# Fitting an antibody to a sugar diacid utilization regulator

A glutamine stands on a helix in the middle of this binding site, where the heavy chain (HC) and light chain (LC) of an antibody Fv meet around it. It belongs to our target, a sugar diacid utilization regulator from Eubacteriales, possibly just one domain of it. All structures and binding changes here come from a computer model, and none is measured.

Target: MHEIHQYDIQKNGELIDTLECYLNHKQSIRKTSELMGVHARTVSYRLQKIVKLTRIDFDNIVEMLAVRNGIIILKILELL

Starting Fv: VH: EVQLVESGGGLVQPGGSLRLSCAASEFTLDDYEMSWVRQAPGKGLEWVSVIWPDGGADYADSVKGRFTISRDSSKNTLYLQMNSLRAEDTAVYYCARHKQIRRLAYWGQGTLVTVSS VL: DIQMTQPPSPLFASVGDRVTITCRASQSIDIFLAWYQQKPGKAPKLLIYKASSLQSGVPSRFSGSGSETEFTLTISSLQPDDFATYYCQQDDTPPWTFGQGTKVEIK

Co-folded model of the target and the binder:
Amino acid sequence: MHEIHQYDIQKNGELIDTLECYLNHKQSIRKTSELMGVHARTVSYRLQKIVKLTRIDFDNIVEMLAVRNGIIILKILELL
Amino acid sequence: EVQLVESGGGLVQPGGSLRLSCAASEFTLDDYEMSWVRQAPGKGLEWVSVIWPDGGADYADSVKGRFTISRDSSKNTLYLQMNSLRAEDTAVYYCARHKQIRRLAYWGQGTLVTVSS
Amino acid sequence: DIQMTQPPSPLFASVGDRVTITCRASQSIDIFLAWYQQKPGKAPKLLIYKASSLQSGVPSRFSGSGSETEFTLTISSLQPDDFATYYCQQDDTPPWTFGQGTKVEIK
């Protein structure tokens, strides 16, 4: 989560927002693209960038729980 | 279980056209990145095209301008329209579904396209 | 385009051998490499993704390693079912190119 947050600051990026939307909508690229108002290709590239930065596996339930908890912590601390 | 069944292959002359179909079952096509991958006889695999969940598409340079990937949501079927066919387009064409992004986790059995005079 | 290079075919081996297949990328692809197995007349089957992650249902004798430009598929103890052609694919940057394949044949 820290790596994604640092990248978002540097690149005027929306990686954390995209990741949160994706995880909150059953890992649906289609739904994420609709809700964020961007092309599905853009969502796909953002998710790829997230994997580059963090090396997470979207099929790993334990990692996904940790990622969701990390997003919640950042929101509680008002860093998002 | 996810199933992909290609059809529409056959013999066609150079400069001709052919449309391949890929019928999908057990999942909604529109929710996934879908690709066509081809394999010339005795040769390796070559990625051809992707359709994104929103209907956008990208192509390998070797087919850009000649091939069009599309789908029909009501039939849950992926298509590849191939125009201006050349001998080097001769291949088995596979329909494949990405897991969510990138890796090709599910493949059809392939359909053979032969471009010959 | 990123070129993917594999060793020349065939690679001869016996049941029980440790088999190693390499794959080189013409530029860094980080960890975004997948390995596929293909038997004659069959569609490819995904074995490994993200260089080292084992696809569900794939036997644990298959493993992958590497990053950046150099990658390896290892079969720890070759089984009769493993005689096949193996392809690497980079899935970092479109077009998502494949290696030319390495056929593992019985010695």

Numbering runs sequentially along each chain. Antibody residues carry HC or LC, and unlabelled residues are the target's.

The glutamine is Gln48. Around it, the starting design pairs acidic side chains with Arg30, Arg41, Lys52 and Arg55, and basic ones with Asp59. Each step mutates the baseline, the best design so far, and is compared with it.

## Around Ala40 and Arg55

Problem: What do HC E33Y and HC D54I do together in step 1?

Solution: Predicted binding is far weaker. In the baseline, HC Glu33 in CDR-H1 hydrogen-bonds to Ser44, while HC Asp54 in CDR-H2 rests against Ala40 and bonds to its backbone. The mutant cannot be placed reliably on the target, so its contacts are unknown and neither mutation can be singled out.

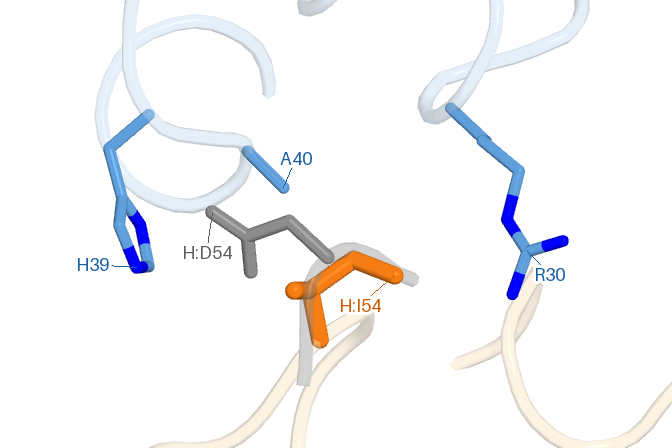
HC D54I near Arg30, His39 and Ala40, with the old side chain gray, the new one orange and the target's residues blue. Each close-up shows one of several predicted models, with close polar atoms joined by dashes; the text goes by what most predictions agree on, which may be fewer bonds.

Problem: Step 2 combines LC I31F and LC P94M, so how does it fare?

Solution: The pair is predicted to be beneficial and becomes the baseline. LC Ile31 in CDR-L1 reaches only Arg55, whereas phenylalanine also covers Val51 and Lys52, although LC Asp92 loses its salt bridge to Lys52. A ring suits valine and the carbon stems of basic residues. LC 94 stays out of regular contact, making I31F the likelier contributor, but the two are never separated.

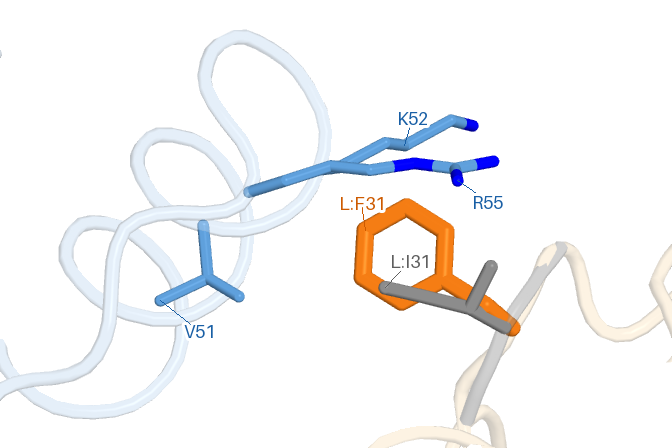
LC I31F beside Val51, Lys52 and Arg55.

## CDR-H3 and the surrounding loops

Problem: How does HC I101P, in CDR-H3, affect step 3?

Solution: Predicted binding is stronger, and the proline is carried forward. Isoleucine lies against Leu47 and Gln48, while proline meets Val51, Asp57 and Phe58. HC Gln100 now contacts Leu47, and LC Lys50 gains a backbone hydrogen bond to Arg55. The compact, rigid ring may help the loop settle into this largely nonpolar patch.

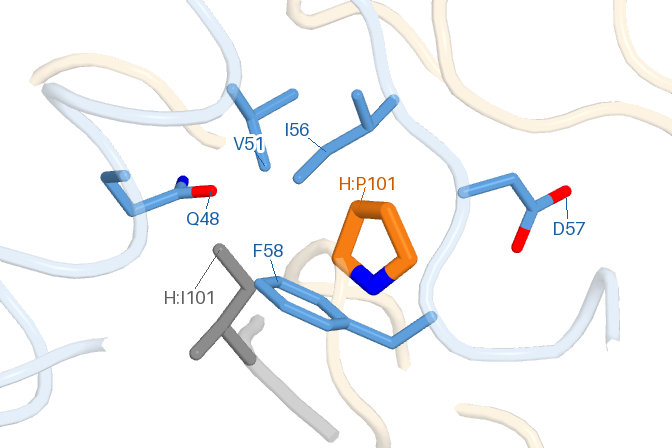
HC I101P with Gln48, Val51, Asp57 and Phe58, the old binder overlaid on the new pose.

Problem: What follows from HC D58Y plus LC Y49L in step 4?

Solution: The calculation strongly disfavors the pair. HC Asp58 in CDR-H2 forms a salt bridge with Arg41, which tyrosine only grazes. LC Tyr49, a framework residue, leans on Asp57 and hydrogen-bonds to it, while the shorter leucine has no hydroxyl and loses touch. Either loss could matter on this evidence.

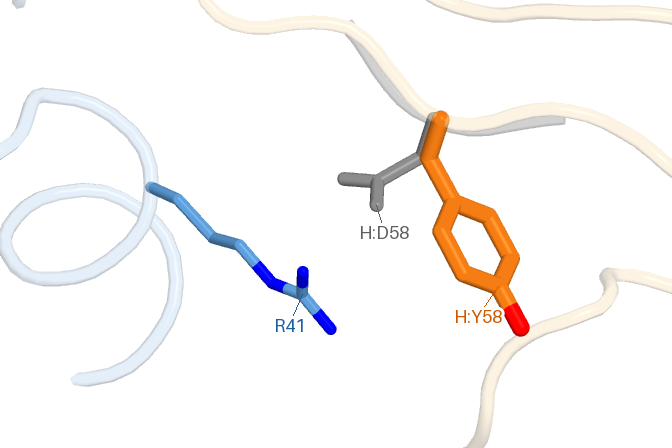
HC D58Y next to Arg41.

Problem: Where do HC D54N and LC S52V leave the design in step 5?

Solution: It scores below the baseline. HC Asn54 bonds to Ser33 and gives up aspartate's hold on Ala40. In CDR-L2, valine cannot keep the hydrogen bond from LC Ser52 to Arg55, and the LC Lys50 backbone bond to Arg55 goes too. With polar contacts disturbed in both chains, the cost cannot be divided.

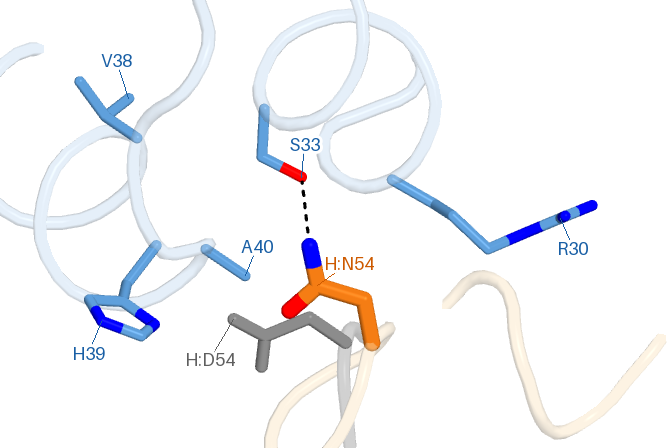
HC D54N among Arg30, Ser33, His39 and Ala40.

Problem: In step 6, what if HC D58Y comes with HC R102L?

Solution: The combination is predicted to be neutral, so the baseline stays. The Arg41 salt bridge goes again. Leucine also drops the hydrogen bond to Ser44 and the contact with Gln48 that HC Arg102 provides, though HC Trp52 picks up a bond to Ser44. Unless these mutations offset each other, LC Y49L probably drives the loss in step 4.

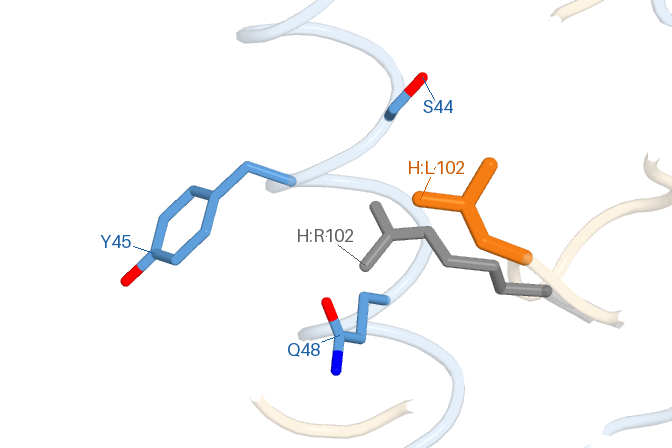
HC R102L facing Ser44, Tyr45 and Gln48.

Problem: What does step 7 show about LC I29V?

Solution: Predicted binding is essentially unchanged, and the mutation is not kept. Neither side chain at this CDR-L1 position engages the target. The hydrogen bond from LC Ser52 to Arg55 and the LC Lys50 backbone bond to it both disappear, which suggests that they contribute little.

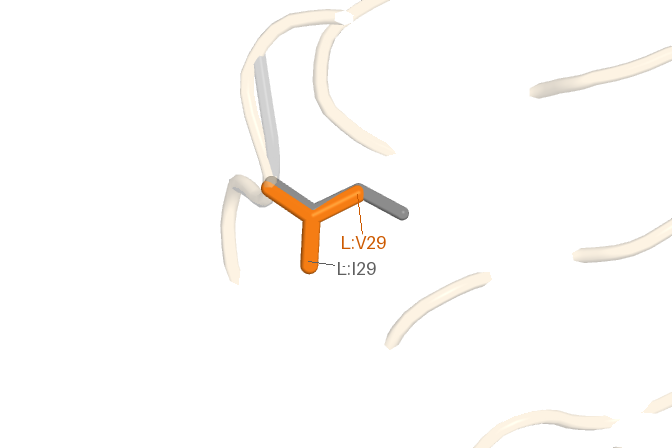
LC I29V, with no target residue near enough to draw.

Problem: What is the effect of HC D54I alone, in step 8?

Solution: The mutation is predicted to be deleterious. Isoleucine leaves Ala40 and lies against Arg30. A carboxylate is well suited to accept a backbone hydrogen bond, which a hydrocarbon side chain cannot do. Asparagine also abandons Ala40 in step 5, so this attachment probably matters.

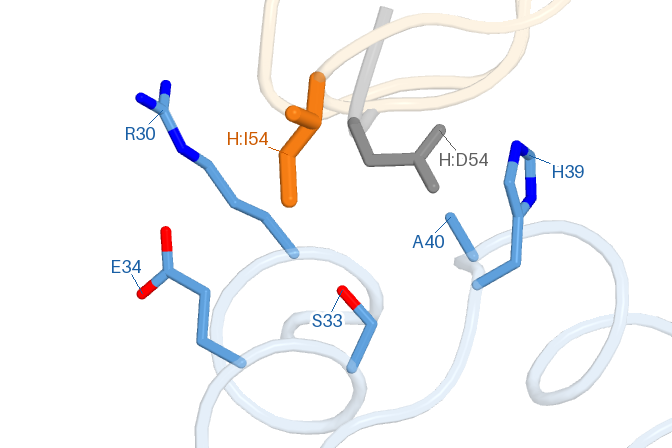
HC D54I near Arg30, Ser33 and Ala40.

## Along the helix from Arg41 to Lys52

Problem: How does HC R102Q compare in step 9?

Solution: It scores about level with the baseline and is set aside. Glutamine preserves arginine's hydrogen bond to Ser44 and its contact with Gln48, and adds a backbone bond to Gln48. As with leucine, removing the positive charge carries no evident cost.

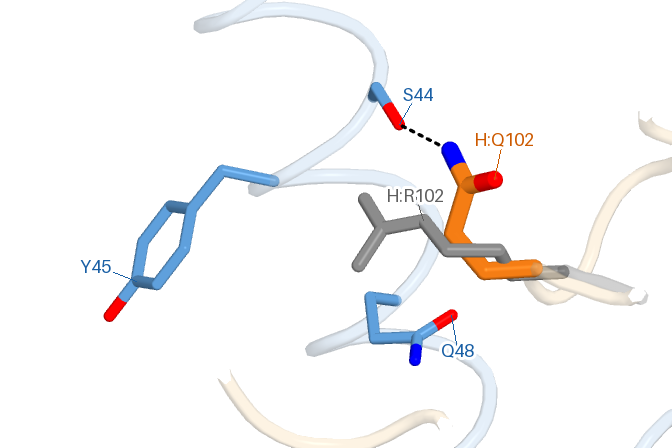
HC R102Q alongside Ser44, Tyr45 and Gln48.

Problem: Step 10 reverses a charge with HC D58K, and with what result?

Solution: The calculation has no clear preference, so aspartate remains. The salt bridge to Arg41 gives way to two positive charges close together. The contacts do not explain this tolerance, although long, flexible side chains may let water soften the repulsion.

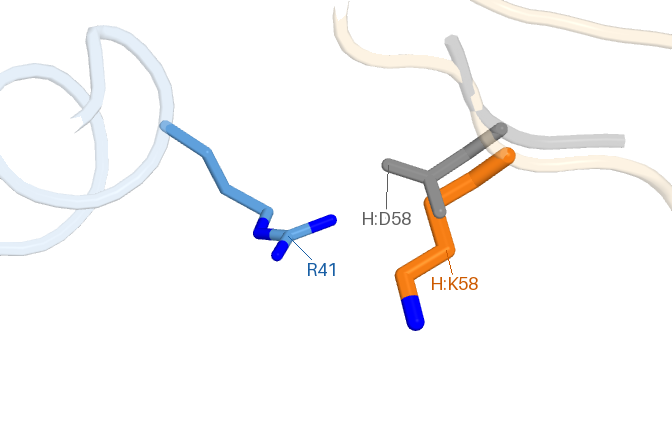
HC D58K beside Arg41.

Problem: What happens with HC R102F in step 11?

Solution: The calculation favors it, giving a new baseline. Phenylalanine gives up the Ser44 hydrogen bond but lies across Ser44, Tyr45 and Gln48. HC Pro101 trades Asp57 and Phe58 for Gln48, and LC Asp92 gains a backbone bond to Gln48. Since leucine and glutamine bring no predicted gain, the advantage likely comes from a broad aromatic face reaching Tyr45, more than from hydrophobicity alone.

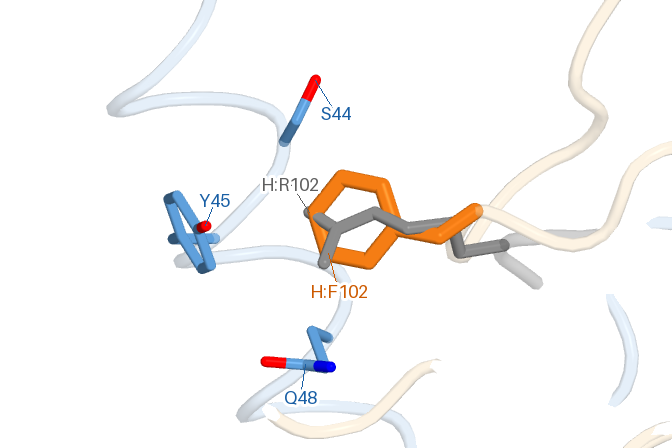
HC R102F against Ser44, Tyr45 and Gln48.

Problem: How do HC D58N and LC D92R perform in step 12?

Solution: Predicted binding holds steady, and neither is adopted. HC Asn58 replaces the Arg41 salt bridge with a hydrogen bond. In CDR-L3, LC Arg92 still bonds to Gln48 but brings positive charge near Lys52. Neither aspartate appears essential.

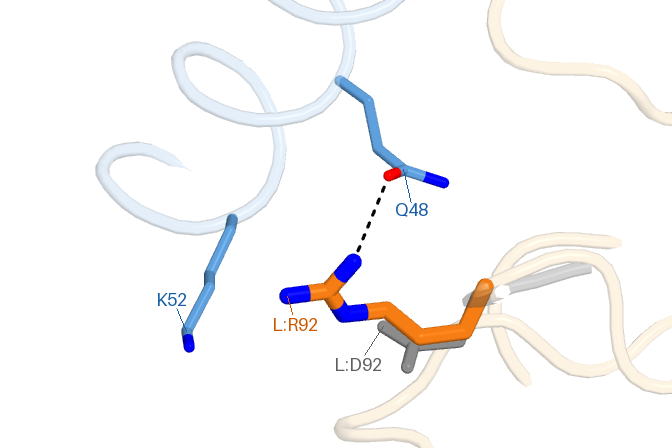
LC D92R near Gln48 and Lys52.

Problem: What comes of two amide swaps, HC D30N and LC D92N, in step 13?

Solution: They are predicted to be neutral together, and the baseline stands. HC Asp30 in CDR-H1, initially salt-bridged to Arg30, now only brushes it, as does asparagine. LC Asn92 keeps the bond to Gln48, which is made through the backbone and needs no charge.

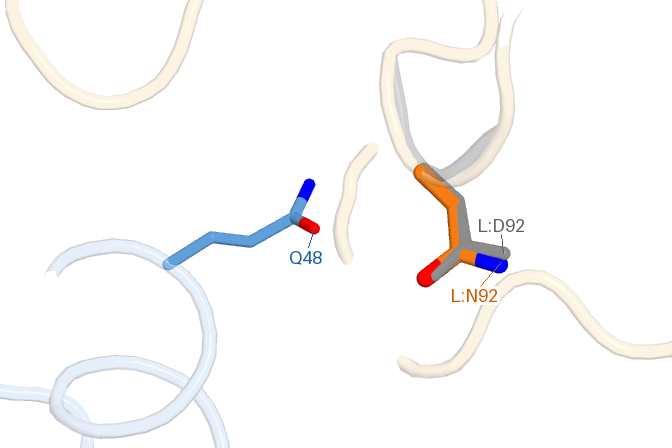
LC D92N next to Gln48.

## Tryptophans and the interface edges

Problem: Step 14 tries HC W52A with HC R103H, so what changes?

Solution: Predicted binding is weaker. HC Trp52 in CDR-H2 covers Arg41 and Ser44, while the tiny alanine hardly reaches Ala40 and Arg41. In CDR-H3, the shorter, mostly uncharged histidine loses the salt bridge from HC Arg103 to Asp59. A new bridge between HC Glu33 and Arg41 does not compensate, and either mutation may be responsible.

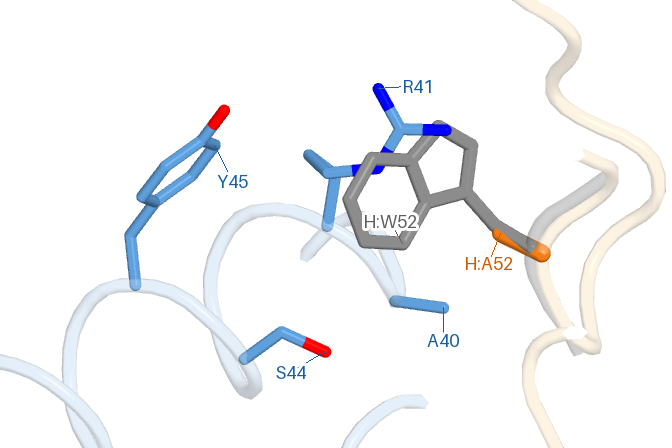
HC W52A with Ala40, Arg41, Ser44 and Tyr45.

Problem: What do HC D31Y and HC P101L bring in step 15?

Solution: The pair scores below the baseline. Tyrosine forfeits the salt bridge from HC Asp31 to Arg30 and merely skims Ser28. Leucine keeps proline's contacts with Gln48 and Val51 and adds Leu47, but HC Gln100 leaves Ile29 and Leu47. A bulkier residue may displace its neighbor, consistent with isoleucine earlier, though the lost bridge could also explain the result.

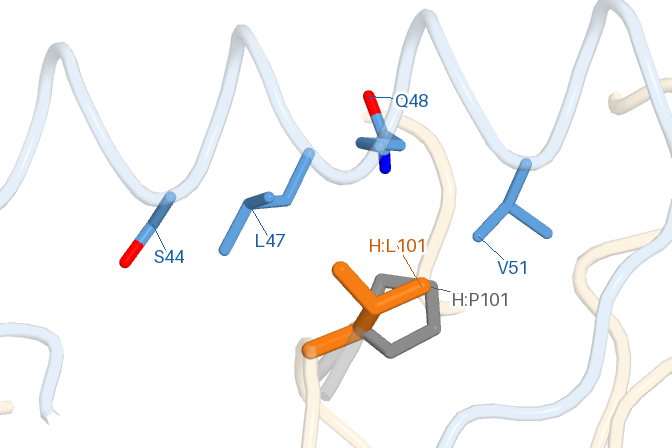
HC P101L among Ser44, Leu47, Gln48 and Val51.

Problem: How does the design respond to LC W96M in step 16?

Solution: Predicted binding is much weaker. LC Trp96 in CDR-L3 has only a glancing contact with Tyr45, which methionine loses. HC Phe102 also loses Tyr45, HC Pro101 loses Gln48, and HC Lys99 fits less closely against Asp59. The tryptophan probably props up CDR-H3, a role its direct contacts would not reveal.

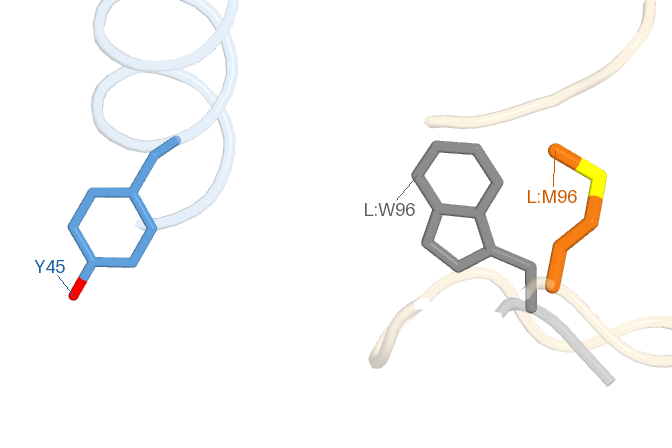
LC W96M near Tyr45.

Problem: What is the outcome of HC D30N with LC S53A in step 17?

Solution: The calculation finds little difference, so the baseline stays. HC 30 remains at the fringe of Arg30, and alanine removes the faint contact between LC Ser53 in CDR-L2 and Asp57. Both positions seem peripheral.

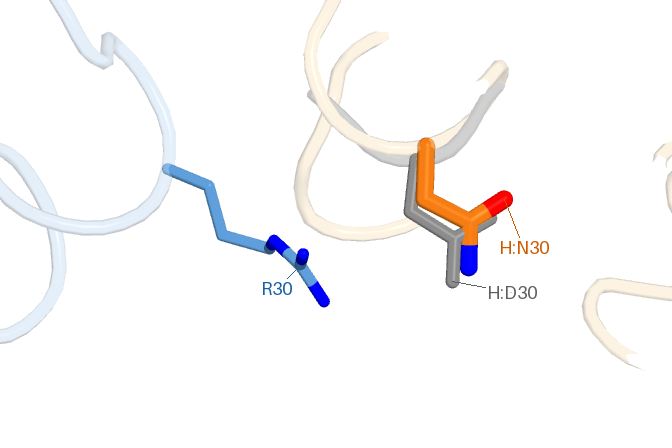
HC D30N beside Arg30.

Problem: In step 18, how do LC S53T and LC D92V compare?

Solution: They score about the same as the baseline and are not kept. Threonine, like serine, scarcely meets Asp57. LC Val92 retains the backbone bond to Gln48, so even a nonpolar side chain seems acceptable there.

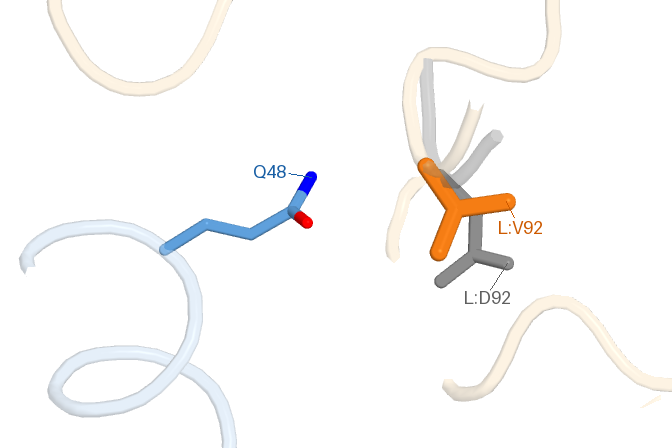
LC D92V next to Gln48.

## What the target wants

The best design is the one from step 11, carrying LC I31F, LC P94M, HC I101P and HC R102F. Its predicted binding is far stronger than at the start, and its interface is modelled with confidence.

Final Fv: VH: EVQLVESGGGLVQPGGSLRLSCAASEFTLDDYEMSWVRQAPGKGLEWVSVIWPDGGADYADSVKGRFTISRDSSKNTLYLQMNSLRAEDTAVYYCARHKQPFRLAYWGQGTLVTVSS VL: DIQMTQPPSPLFASVGDRVTITCRASQSIDFFLAWYQQKPGKAPKLLIYKASSLQSGVPSRFSGSGSETEFTLTISSLQPDDFATYYCQQDDTMPWTFGQGTKVEIK

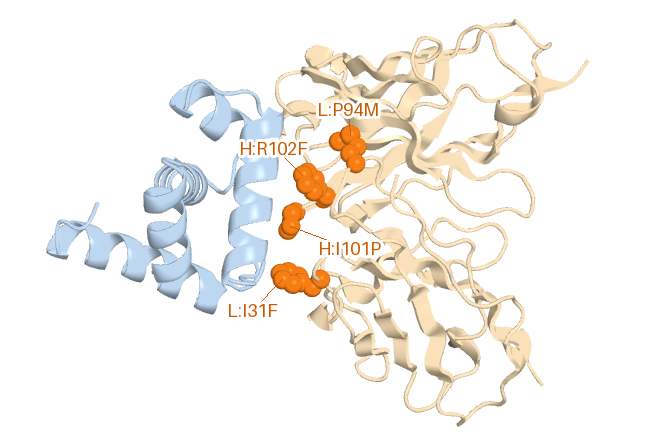
The final complex, with the target pale blue, the binder pale orange and the side chains that differ from the start as orange spheres.

The predictions favor aromatic cover along the helix: HC Phe102 over Ser44, Tyr45 and Gln48, and probably LC Phe31 over Val51, Lys52 and Arg55, beside the unchanged LC Phe32. Between them, they favor a compact proline at HC 101, with LC Trp96 apparently supporting the loop.

Among polar contacts, the clearest preference is for HC Asp54 at the Ala40 backbone, followed by the inferred value of LC Tyr49 at Asp57. HC Asp31, Glu33, Trp52 and Arg103 also look worth keeping, though each is changed only in a disfavored pair. HC 30, HC 58, LC 53 and LC 92 tolerate the substitutions tried, so a salt bridge in the model is not necessarily valuable.

The predictions argue against a hydrophobic replacement for HC Asp54, extra bulk at HC 101, and trimming aromatics such as LC Trp96 just because they make little direct contact.